# A nanobody against the helical face of a ferredoxin

The surface this nanobody covers on a ferredoxin from Oxalobacteraceae is built from helices. It carries many glutamates and aspartates, mixed with glutamines and other polar side chains.

Target sequence: MQATQLRDRFNQVEQCIDNAAQMCEMSSDVPDRLRTCLTELEQESDHAIQAAEQGQAQEQIRQCVSKLEKIGDRAMQACSQSDYIDVQLQNAVRQARKAISSLKQQLH

Starting nanobody: QLQLVESGGGLVQAGGSMRLSCAASRNIPLFTPGWHRQAPGKQRELVAKIRPEYIFYNDSVKGRFTISRDNTKNTVYLQMNSLKVEDTAVYYCAAREYVYAPTYWGQGTQVTVSS

Computed backbone of the complex, before any changes:
């Protein structure tokens, strides 16, 4: 995958993460576990974009995506363990996880 | 269309400080406003960004630069302290109107750090 394509894909993932984080901030009754996961996703998304901009090796890029996937899985688990989370927030988390999975598949 | 205008750049000695400002042409909330920079011969890189739950700083500026915003003026600031020659670049303001909007970029302001 070329560097410009990789950066574009991370920006698409970032947009999904940003949407989930924005909905989390707008919600008043969000479990701390989910809120923490979304903050971690924001942090790792920025680190991944920085790595892509610096032209880091593909192994470093795969490690960034693997970390995003693990955090996304924890966010999905937090959603499934709570009955009161707003459906729009749940859908945003699901979309972010899907975007991460799609990017991971393209790095093979 | 949203327009972003940077100001505050110029020449500064190493170890010095400088504050950049970015004003939006419309009084609307900016989504994920941030600063990017492009040094001569390098690709543009993210410097700092304000996110809903987090403020991001590039590792090379962490502890020296501070991003902030004034929502009443729809203005974003970058306070740059302990400046290094390596911070010499054109600095661009960037933001979106909402989460899925295109990113708008300013025209850039030159920052030159002399030894």
């Amino acid at each position: 995958m070329q560097a410009t394509q990789l950066r574009d894909r991370f920006n698409q993932v970032e947009q999904c993460i940003d949407n989930a984080a924005q909905m989390c901030e707008m919600s008043s009754d969000v479990p701390d576990r989910l809120r923490t996961c979304l903050t971690e996703l924001e942090q790792e998304s920025d680190h991944a974009i920085q790595a892509a901009e610096q032209g880091q090796a593909q192994e470093q890029i795969r490690q960034c995506v693997s970390k995003l996937e693990k955090i996304g899985d924890r966010a999905m688990q937090a959603c499934s363990q709570s009955d009161y989370i707003d459906v729009q927030l749940q859908n945003a988390v699901r979309q972010a996880r899907k975007a991460i999975s799609s990017l991971k598949q393209q790095l093979h | 269309q949203l327009q972003l205008v940077e100001s505050g750049g110029g020449l500064v000695q190493a170890g010095g400080s400088m504050r950049l400002s970015c004003a939006a042409s419309r009084n609307i909330p900016l989504f994920t406003p941030g600063w990017h920079r492009q040094a001569p011969g390098k690709q543009r890189e993210l410097v700092a960004k304000i996110r809903p739950e987090y403020i991001f700083y590039n590792d090379s500026v962490k502890g020296r630069f501070t991003i902030s915003r004034d929502n009443t003026k729809n203005t974003v600031y970058l306070q740059m302290n302990s400046l290094k020659v390596e911070d010499t670049a054109v600095y661009y303001c960037a933001a979106r109107e909402y989460v899925y909007a295109p990113t708008y970029w300013g025209q850039g302001t030159q920052v030159t750090v002399s030894s």

All structures and binding outcomes here are computed predictions, and none has been measured. Residues are numbered sequentially along each chain, without an antibody numbering scheme.

At the start, the binder's CDR2 loop reaches from target Glu14 and Glu25 across to Glu42 and Asp46, while CDR1 and CDR3 gather around target Asp18. Each trial makes one or more substitutions in the incumbent, the best design so far, and is compared with it.

## Around target Asp18 and Asn19

Binder Val99, in CDR3, rests against target Asp18 and Asn19. What does Val99→Ala do?

It is predicted to strengthen binding, and the variant becomes the incumbent. Ala99 touches only target Asn19. No contact is gained, so one inference is that a small side chain fits this polar spot more easily than a branched, greasy one.

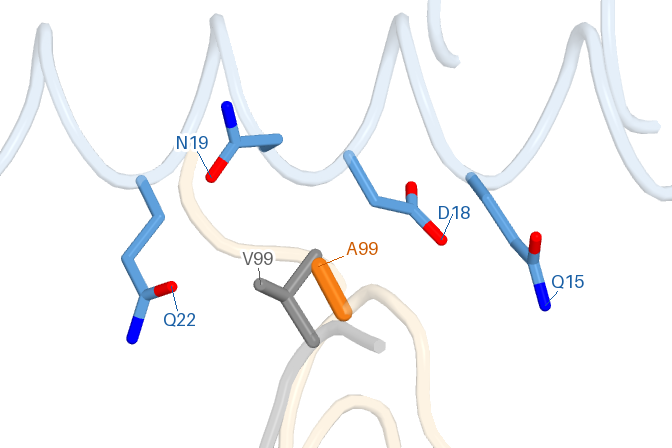
Val99→Ala beside target Gln15, Asp18, Asn19 and Gln22, with the old side chain gray, the new one orange and target residues blue. In every panel, a dashed line is a polar contact in that particular model; the text counts only contacts that most of the models share.

Binder Arg51, in CDR2, forms salt bridges with target Glu14, Asp18 and Asp46, while binder Ala99 touches target Asn19. How does Arg51→Asn + Ala99→Tyr fare?

The pair is expected to hurt badly, and no reliable bound arrangement emerges. Losing arginine's charge and crowding position 99 are both plausible causes, which this trial cannot separate.

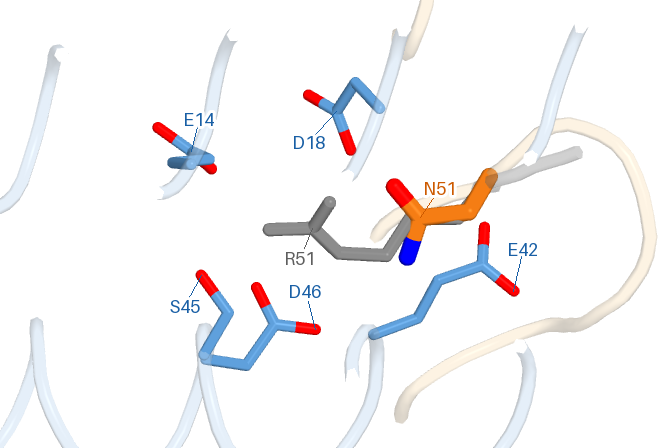
Arg51→Asn, laid onto the incumbent's pose, near target Glu14, Asp18, Glu42 and Asp46.

## The CDR2 tip and target Glu42

What follows from Tyr54→Val, given that the binder's tyrosine lies against target Thr39, Glu42 and Gln43?

Predicted binding is about the same, so the incumbent stays. Val54 loses target Gln43 but keeps the other contacts, including a backbone hydrogen bond to Glu42, which suggests the ring is dispensable here. Elsewhere, binder Phe56 gains target His47, and binder Arg96 loses its salt bridge to target Asp18.

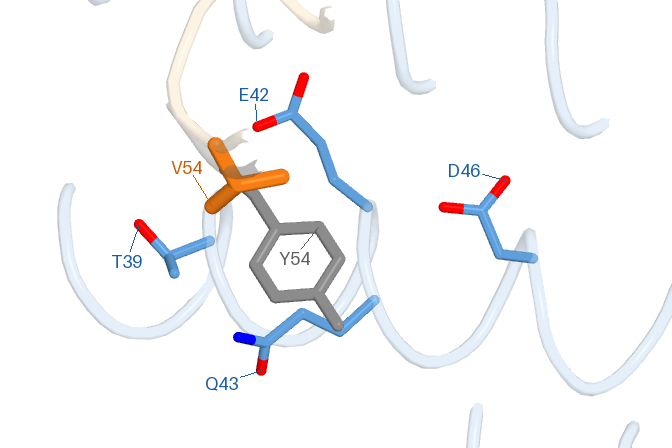
Tyr54→Val with target Thr39, Glu42, Gln43 and Asp46.

Binder Glu53 pairs with target Arg35 and touches Ala21, Glu25, Thr39 and Glu42. Does Glu53→Asn matter?

It is expected to make little difference and is not kept. Asn53 hydrogen-bonds to target Glu42 and the backbone of Ala21. These bonds, and having less negative charge among acids, may offset the lost salt bridge.

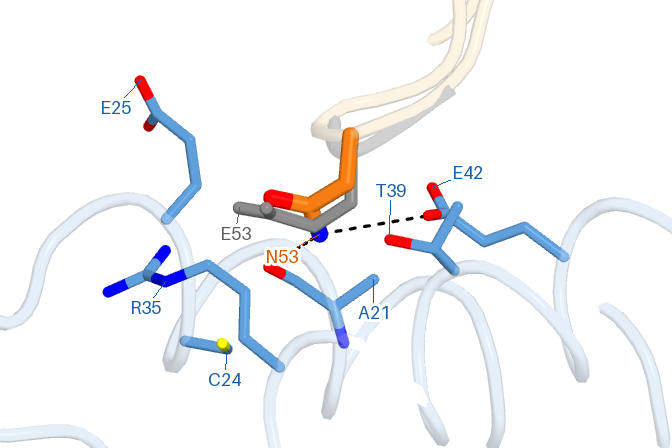
Glu53→Asn among target Ala21, Glu25, Arg35, Thr39 and Glu42.

## Across target Glu14, Asp18 and Asp46

Next to binder Arg51 and its salt bridges, Pro52 sits on target Ala21, Gln22 and Glu25. What is the effect of Arg51→Trp + Pro52→Lys?

Binding is predicted to weaken sharply, and the nanobody cannot be placed with confidence. A lysine next door apparently cannot stand in for the arginine, although tryptophan's bulk or the loss of proline's rigidity could also be responsible.

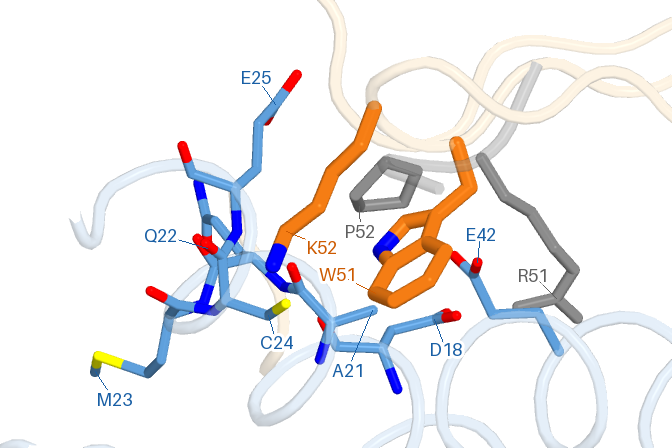
Arg51→Trp + Pro52→Lys, overlaid on the incumbent's pose, near target Asp18, Ala21, Gln22, Glu25 and Glu42.

In CDR3, binder Arg96 forms a salt bridge with target Asp18. What happens with Arg96→Asp?

This is predicted to diminish binding greatly, leaving the pose uncertain. The same bridge disappears harmlessly with Tyr54→Val, so the likelier problem is repulsion between the new carboxylate and the target's acids.

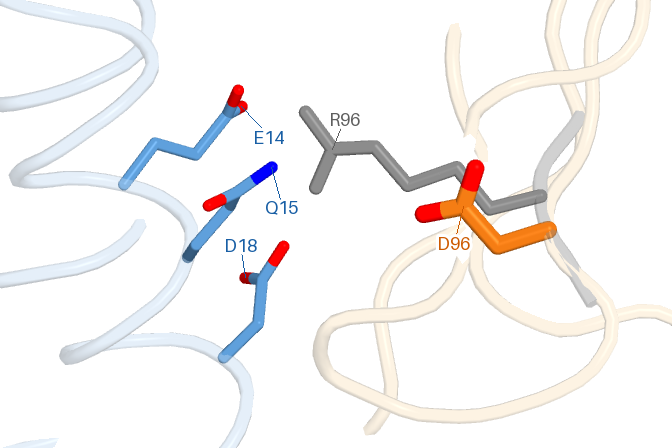
Arg96→Asp with target Glu14, Gln15 and Asp18.

Binder Pro52 contacts target Ala21, Gln22 and Glu25, and binder Phe56 covers target Asp46 and Gln50. How does Pro52→His + Phe56→Arg compare?

Together they are expected to hurt severely, and no dependable complex is modelled. A changed loop shape or lost aromatic packing could explain it, but this trial isolates neither.

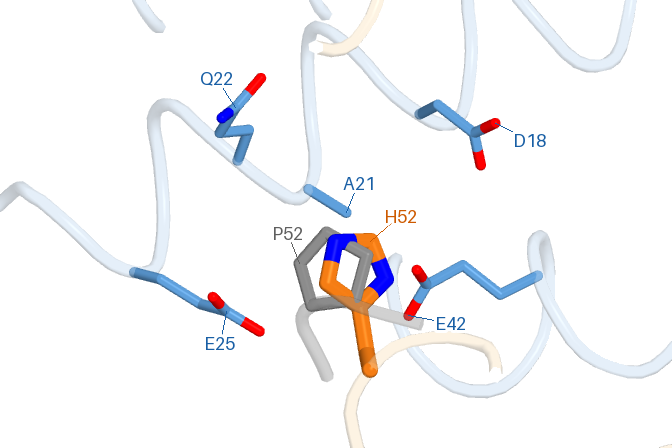
Pro52→His near target Asp18, Ala21, Gln22 and Glu25.

What about Phe56→Lys alone, which replaces the binder's ring over target Asp46 and Gln50?

It too is predicted to weaken binding greatly, with no trustworthy placement. Lysine could in principle pair with the aspartate, but a flat, uncharged surface seems to serve better here than a flexible cation.

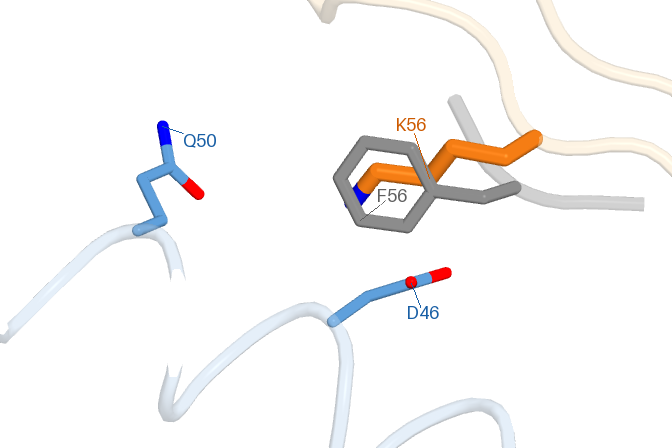
Phe56→Lys beside target Asp46 and Gln50.

Binder Lys49 forms salt bridges with target Glu14 and Asp46, which binder Arg51 also engages along with target Asp18. Where does Lys49→Trp + Arg51→His lead?

The pair is predicted to diminish binding steeply, and the binder finds no convincing position. Replacing long cations with largely neutral rings probably leaves the clustered acids without partners, though each substitution's share is unknown.

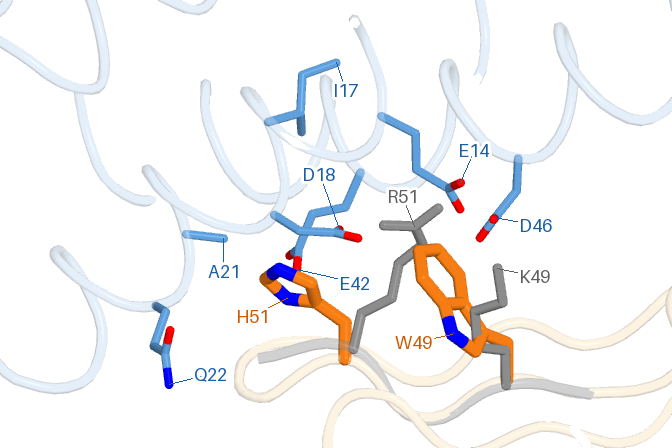
Lys49→Trp + Arg51→His, laid onto the incumbent's pose, near target Glu14, Asp18, Glu42 and Asp46.

## The edge at target Glu25

Binder Glu53 lies close to target Glu25 and Glu42 while pairing with Arg35. What does the charge reversal Glu53→Arg do?

It is predicted to boost binding greatly and is carried forward with Ala99. Arg53 forms a salt bridge with target Glu25, lies along Ala21 and Cys24, and hydrogen-bonds to Thr39 and the backbone of Arg35. Binder Arg51 gains hydrogen bonds to target Ser45 and the Glu42 backbone, and binder Thr32 meets target Asp18, although the bridge from binder Arg96 is lost.

Since asparagine changes little, removing the acid seems insufficient. Arginine's reach and charge probably supply the gain, outweighing the nearby like charge of target Arg35.

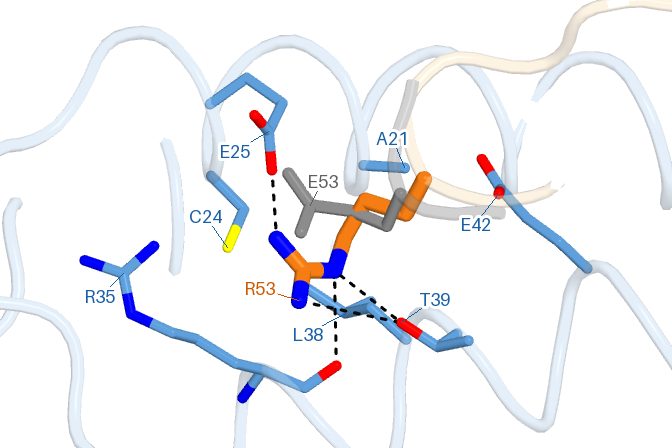
Glu53→Arg among target Ala21, Cys24, Glu25, Arg35, Thr39 and Glu42.

Binder Pro52 now touches target Asp18, Ala21 and Gln22. How does Pro52→His fare by itself?

Expected binding is essentially unchanged, and proline stays. His52 lies against target Gln22 and Glu25, while binder Arg51 trades its new hydrogen bonds for a salt bridge to target Glu42. This tolerance points toward Phe56→Arg as the trouble in the earlier pair, though the incumbent has since changed.

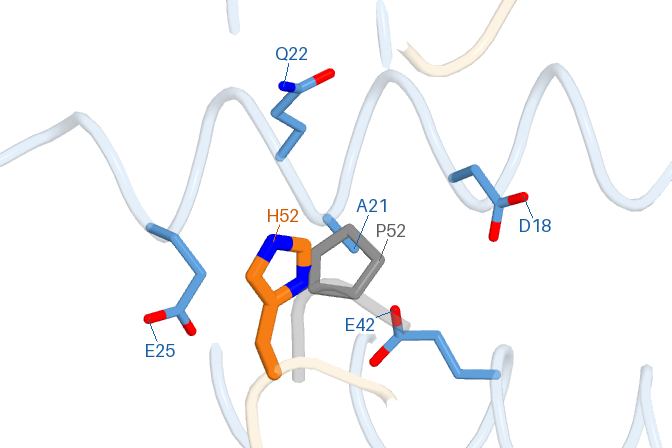
Pro52→His with target Asp18, Ala21, Gln22, Glu25 and Glu42.

## CDR3 along target Gln15 and Asn19

Binder Ala99 touches just target Asn19. What comes of Ala99→Gln?

The substitution is expected to hurt a great deal. Gln99 adds a hydrogen bond to target Asn19, but binder Thr32 loses target Asp18 and binder Tyr100 loses target Cys16. The longer side chain may displace its neighbours, consistent with alanine's advantage over valine.

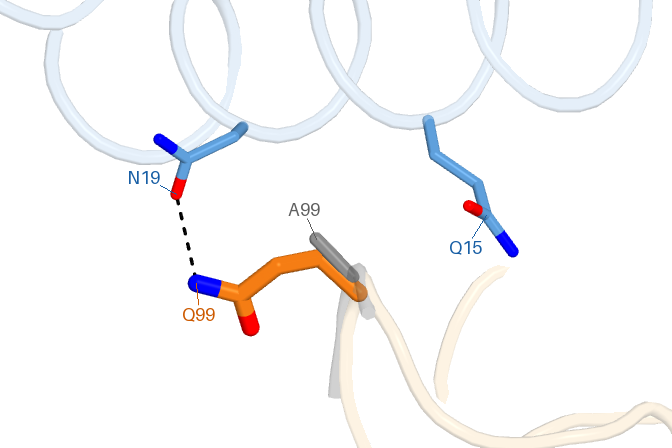
Ala99→Gln beside target Gln15 and Asn19.

Binder Tyr100 lies over target Gln15, Cys16 and Asn19. What if Tyr100→Phe removes its hydroxyl?

Binding is predicted to weaken. The pose shifts, putting Phe100 against target Arg7, Phe10, Ala52 and Glu53, while binder Phe31 leaves target Asp18 and Gln22. The more hydrophobic ring may favor another patch at CDR1's expense, but the contacts do not show why so small a change moves so much.

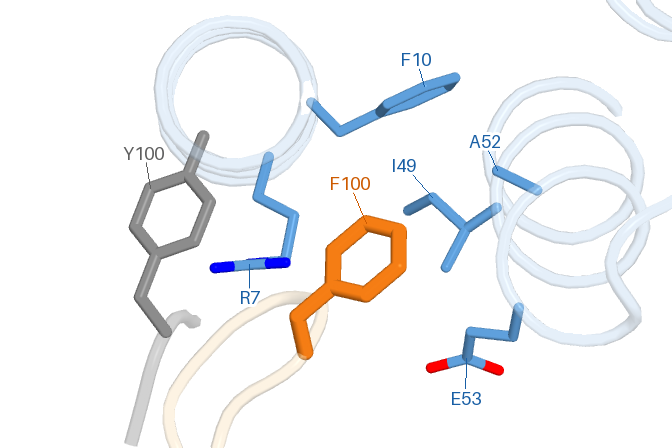
Tyr100→Phe, with the old binder laid onto the new pose, near target Arg7, Phe10, Ala52 and Glu53.

## CDR2 between target Asp18 and Glu42

In the incumbent, binder Arg51 bridges to target Asp18 and Asp46 and hydrogen-bonds to Ser45 and the Glu42 backbone. What does Arg51→Tyr do?

It is predicted to diminish binding drastically, and the complex is no longer modelled with confidence. This trial isolates position 51. Tyrosine can donate a hydrogen bond, but presumably cannot replace a charged group shared among neighbouring carboxylates.

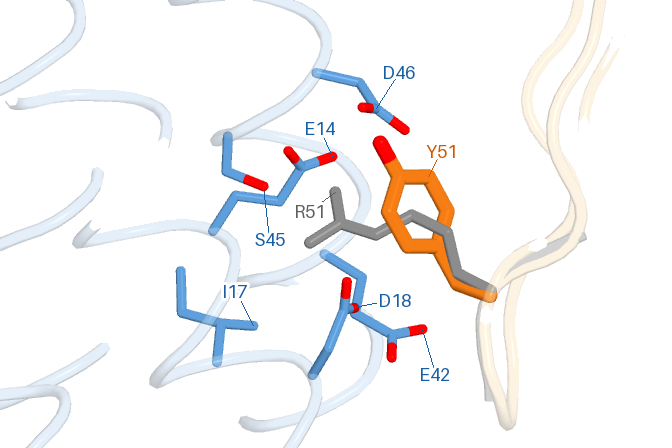
Arg51→Tyr, overlaid on the incumbent's pose, near target Glu14, Asp18, Glu42, Ser45 and Asp46.

Binder Arg53 pairs with target Glu25, as binder Arg51 does with target Asp18 and Asp46. How does Arg51→Tyr + Arg53→Lys turn out?

This combination is also expected to hurt heavily, with no settled pose. The tyrosine alone is enough to account for that, so little can be learned about lysine at position 53.

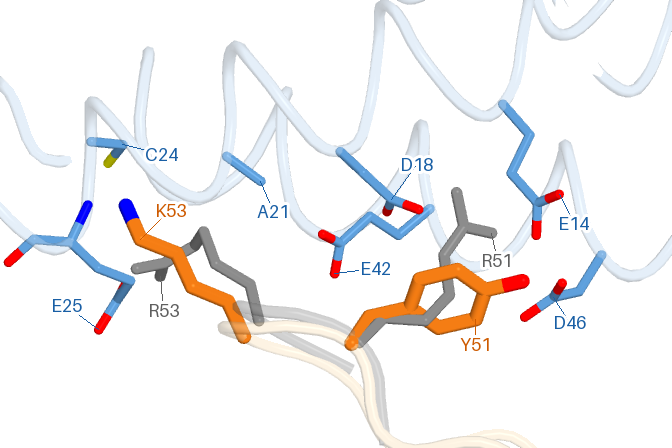
Arg51→Tyr + Arg53→Lys, laid onto the incumbent's pose, near target Glu14, Asp18, Glu25, Glu42 and Asp46.

What is the effect of Pro52→Tyr, where the binder's proline meets target Asp18, Ala21 and Gln22?

It is predicted to weaken binding. Tyr52 keeps those contacts and adds a backbone hydrogen bond to target Glu42, but the pose moves, and binder Phe31 and Thr32 come away from target Asp18. With histidine tolerated, the larger ring may simply exceed the available room.

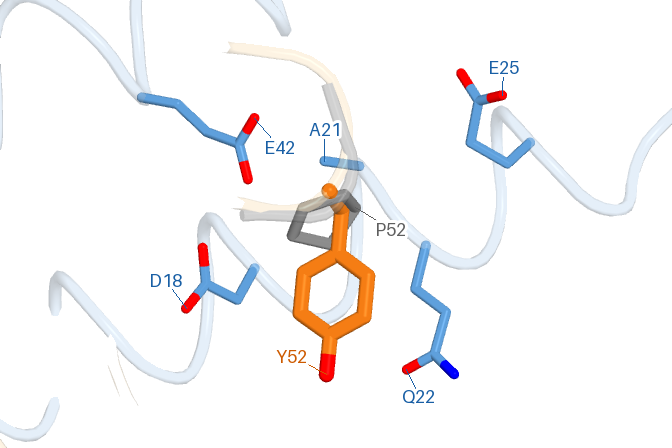
Pro52→Tyr among target Asp18, Ala21, Gln22 and Glu42.

## The flanks at target Gln15 and Gln43

Binder Thr32, in CDR1, touches target Asp18, and binder Tyr100 covers target Gln15, Cys16 and Asn19. What results from Thr32→Asn + Tyr100→Ile?

The pair is expected to help, and both substitutions join the incumbent. Asn32 only grazes target Asp18, while Ile100 rests on target Gln15 and Asn19 and hydrogen-bonds through its backbone to Gln15. Binder framework residues Gln43 and Leu46 gain hydrogen bonds to target Glu53. A more compact residue at 100 may let the framework settle closer, but neither substitution can be credited alone.

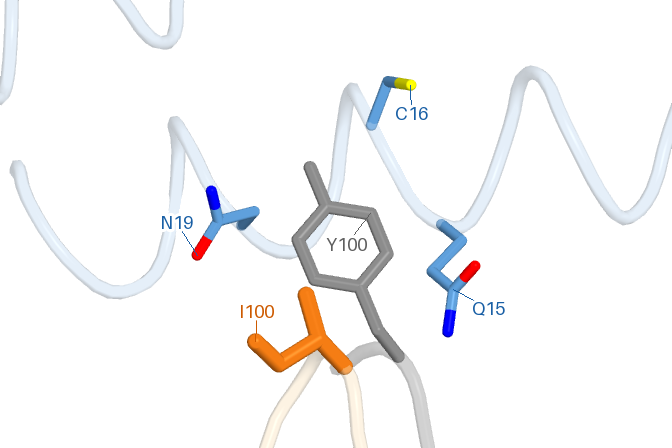
Tyr100→Ile beside target Gln15, Cys16 and Asn19.

Binder Tyr54 now lies against target Glu42 and Gln43, hydrogen-bonding to their backbones and to Asp46. What does Tyr54→Arg bring?

Binding is predicted to diminish sharply, so tyrosine stays. Arg54 still touches target Glu42 and Gln43, but forms no salt bridge and loses the bond to Asp46. Binder Arg51 also loses a bridge to target Glu42. Given the earlier tolerance of valine, an extra charge near binder Arg51 and Arg53 is a likelier cause than the missing ring.

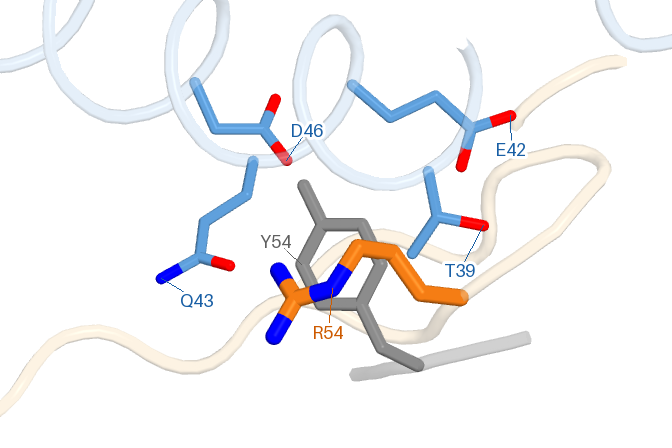
Tyr54→Arg with target Thr39, Glu42, Gln43 and Asp46.

## The whole interface

The best design carries Thr32→Asn + Glu53→Arg + Val99→Ala + Tyr100→Ile and is predicted to bind far more strongly than the start, with a confidently modelled interface.

Its sequence: QLQLVESGGGLVQAGGSMRLSCAASRNIPLFNPGWHRQAPGKQRELVAKIRPRYIFYNDSVKGRFTISRDNTKNTVYLQMNSLKVEDTAVYYCAAREYAIAPTYWGQGTQVTVSS

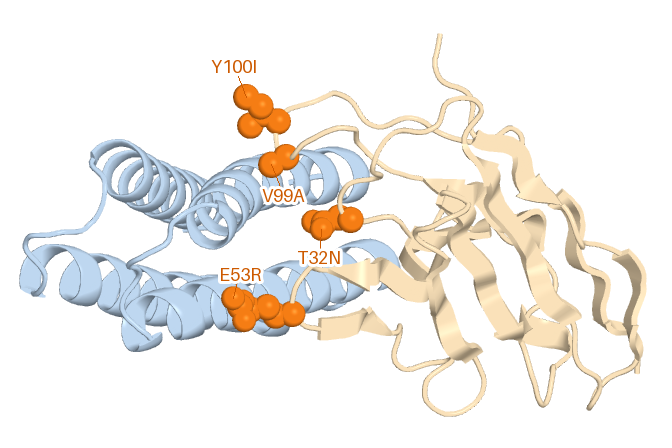
The final complex, with the target pale blue, the binder pale orange and side chains that differ from the start as orange spheres.

The predictions favor long, positive side chains at particular sites on this acidic face. Binder Arg51 is central, bridging target Glu14, Asp18, Glu42 and Asp46, and every variant lacking it is predicted to bind far more weakly. Binder Lys49 and Arg96 engage the same cluster, while binder Arg53 reaches target Glu25.

Around these charges, the predictions favor uncharged binder residues: phenylalanine at 56, a small alanine at 99, proline or histidine at 52, and tyrosine at 54, where valine is tolerated in an earlier design. Isoleucine at 100 is favored in combination with asparagine at 32.

They disfavor an acid at 96, glutamine's added length at 99, and tyrosine at 52 or phenylalanine at 100, both of which shift binder Phe31 off target Asp18 and Gln22. They also disfavor adding positive charge indiscriminately: even beside the target's acids, arginine at 54 and lysine at 56 are expected to hurt badly.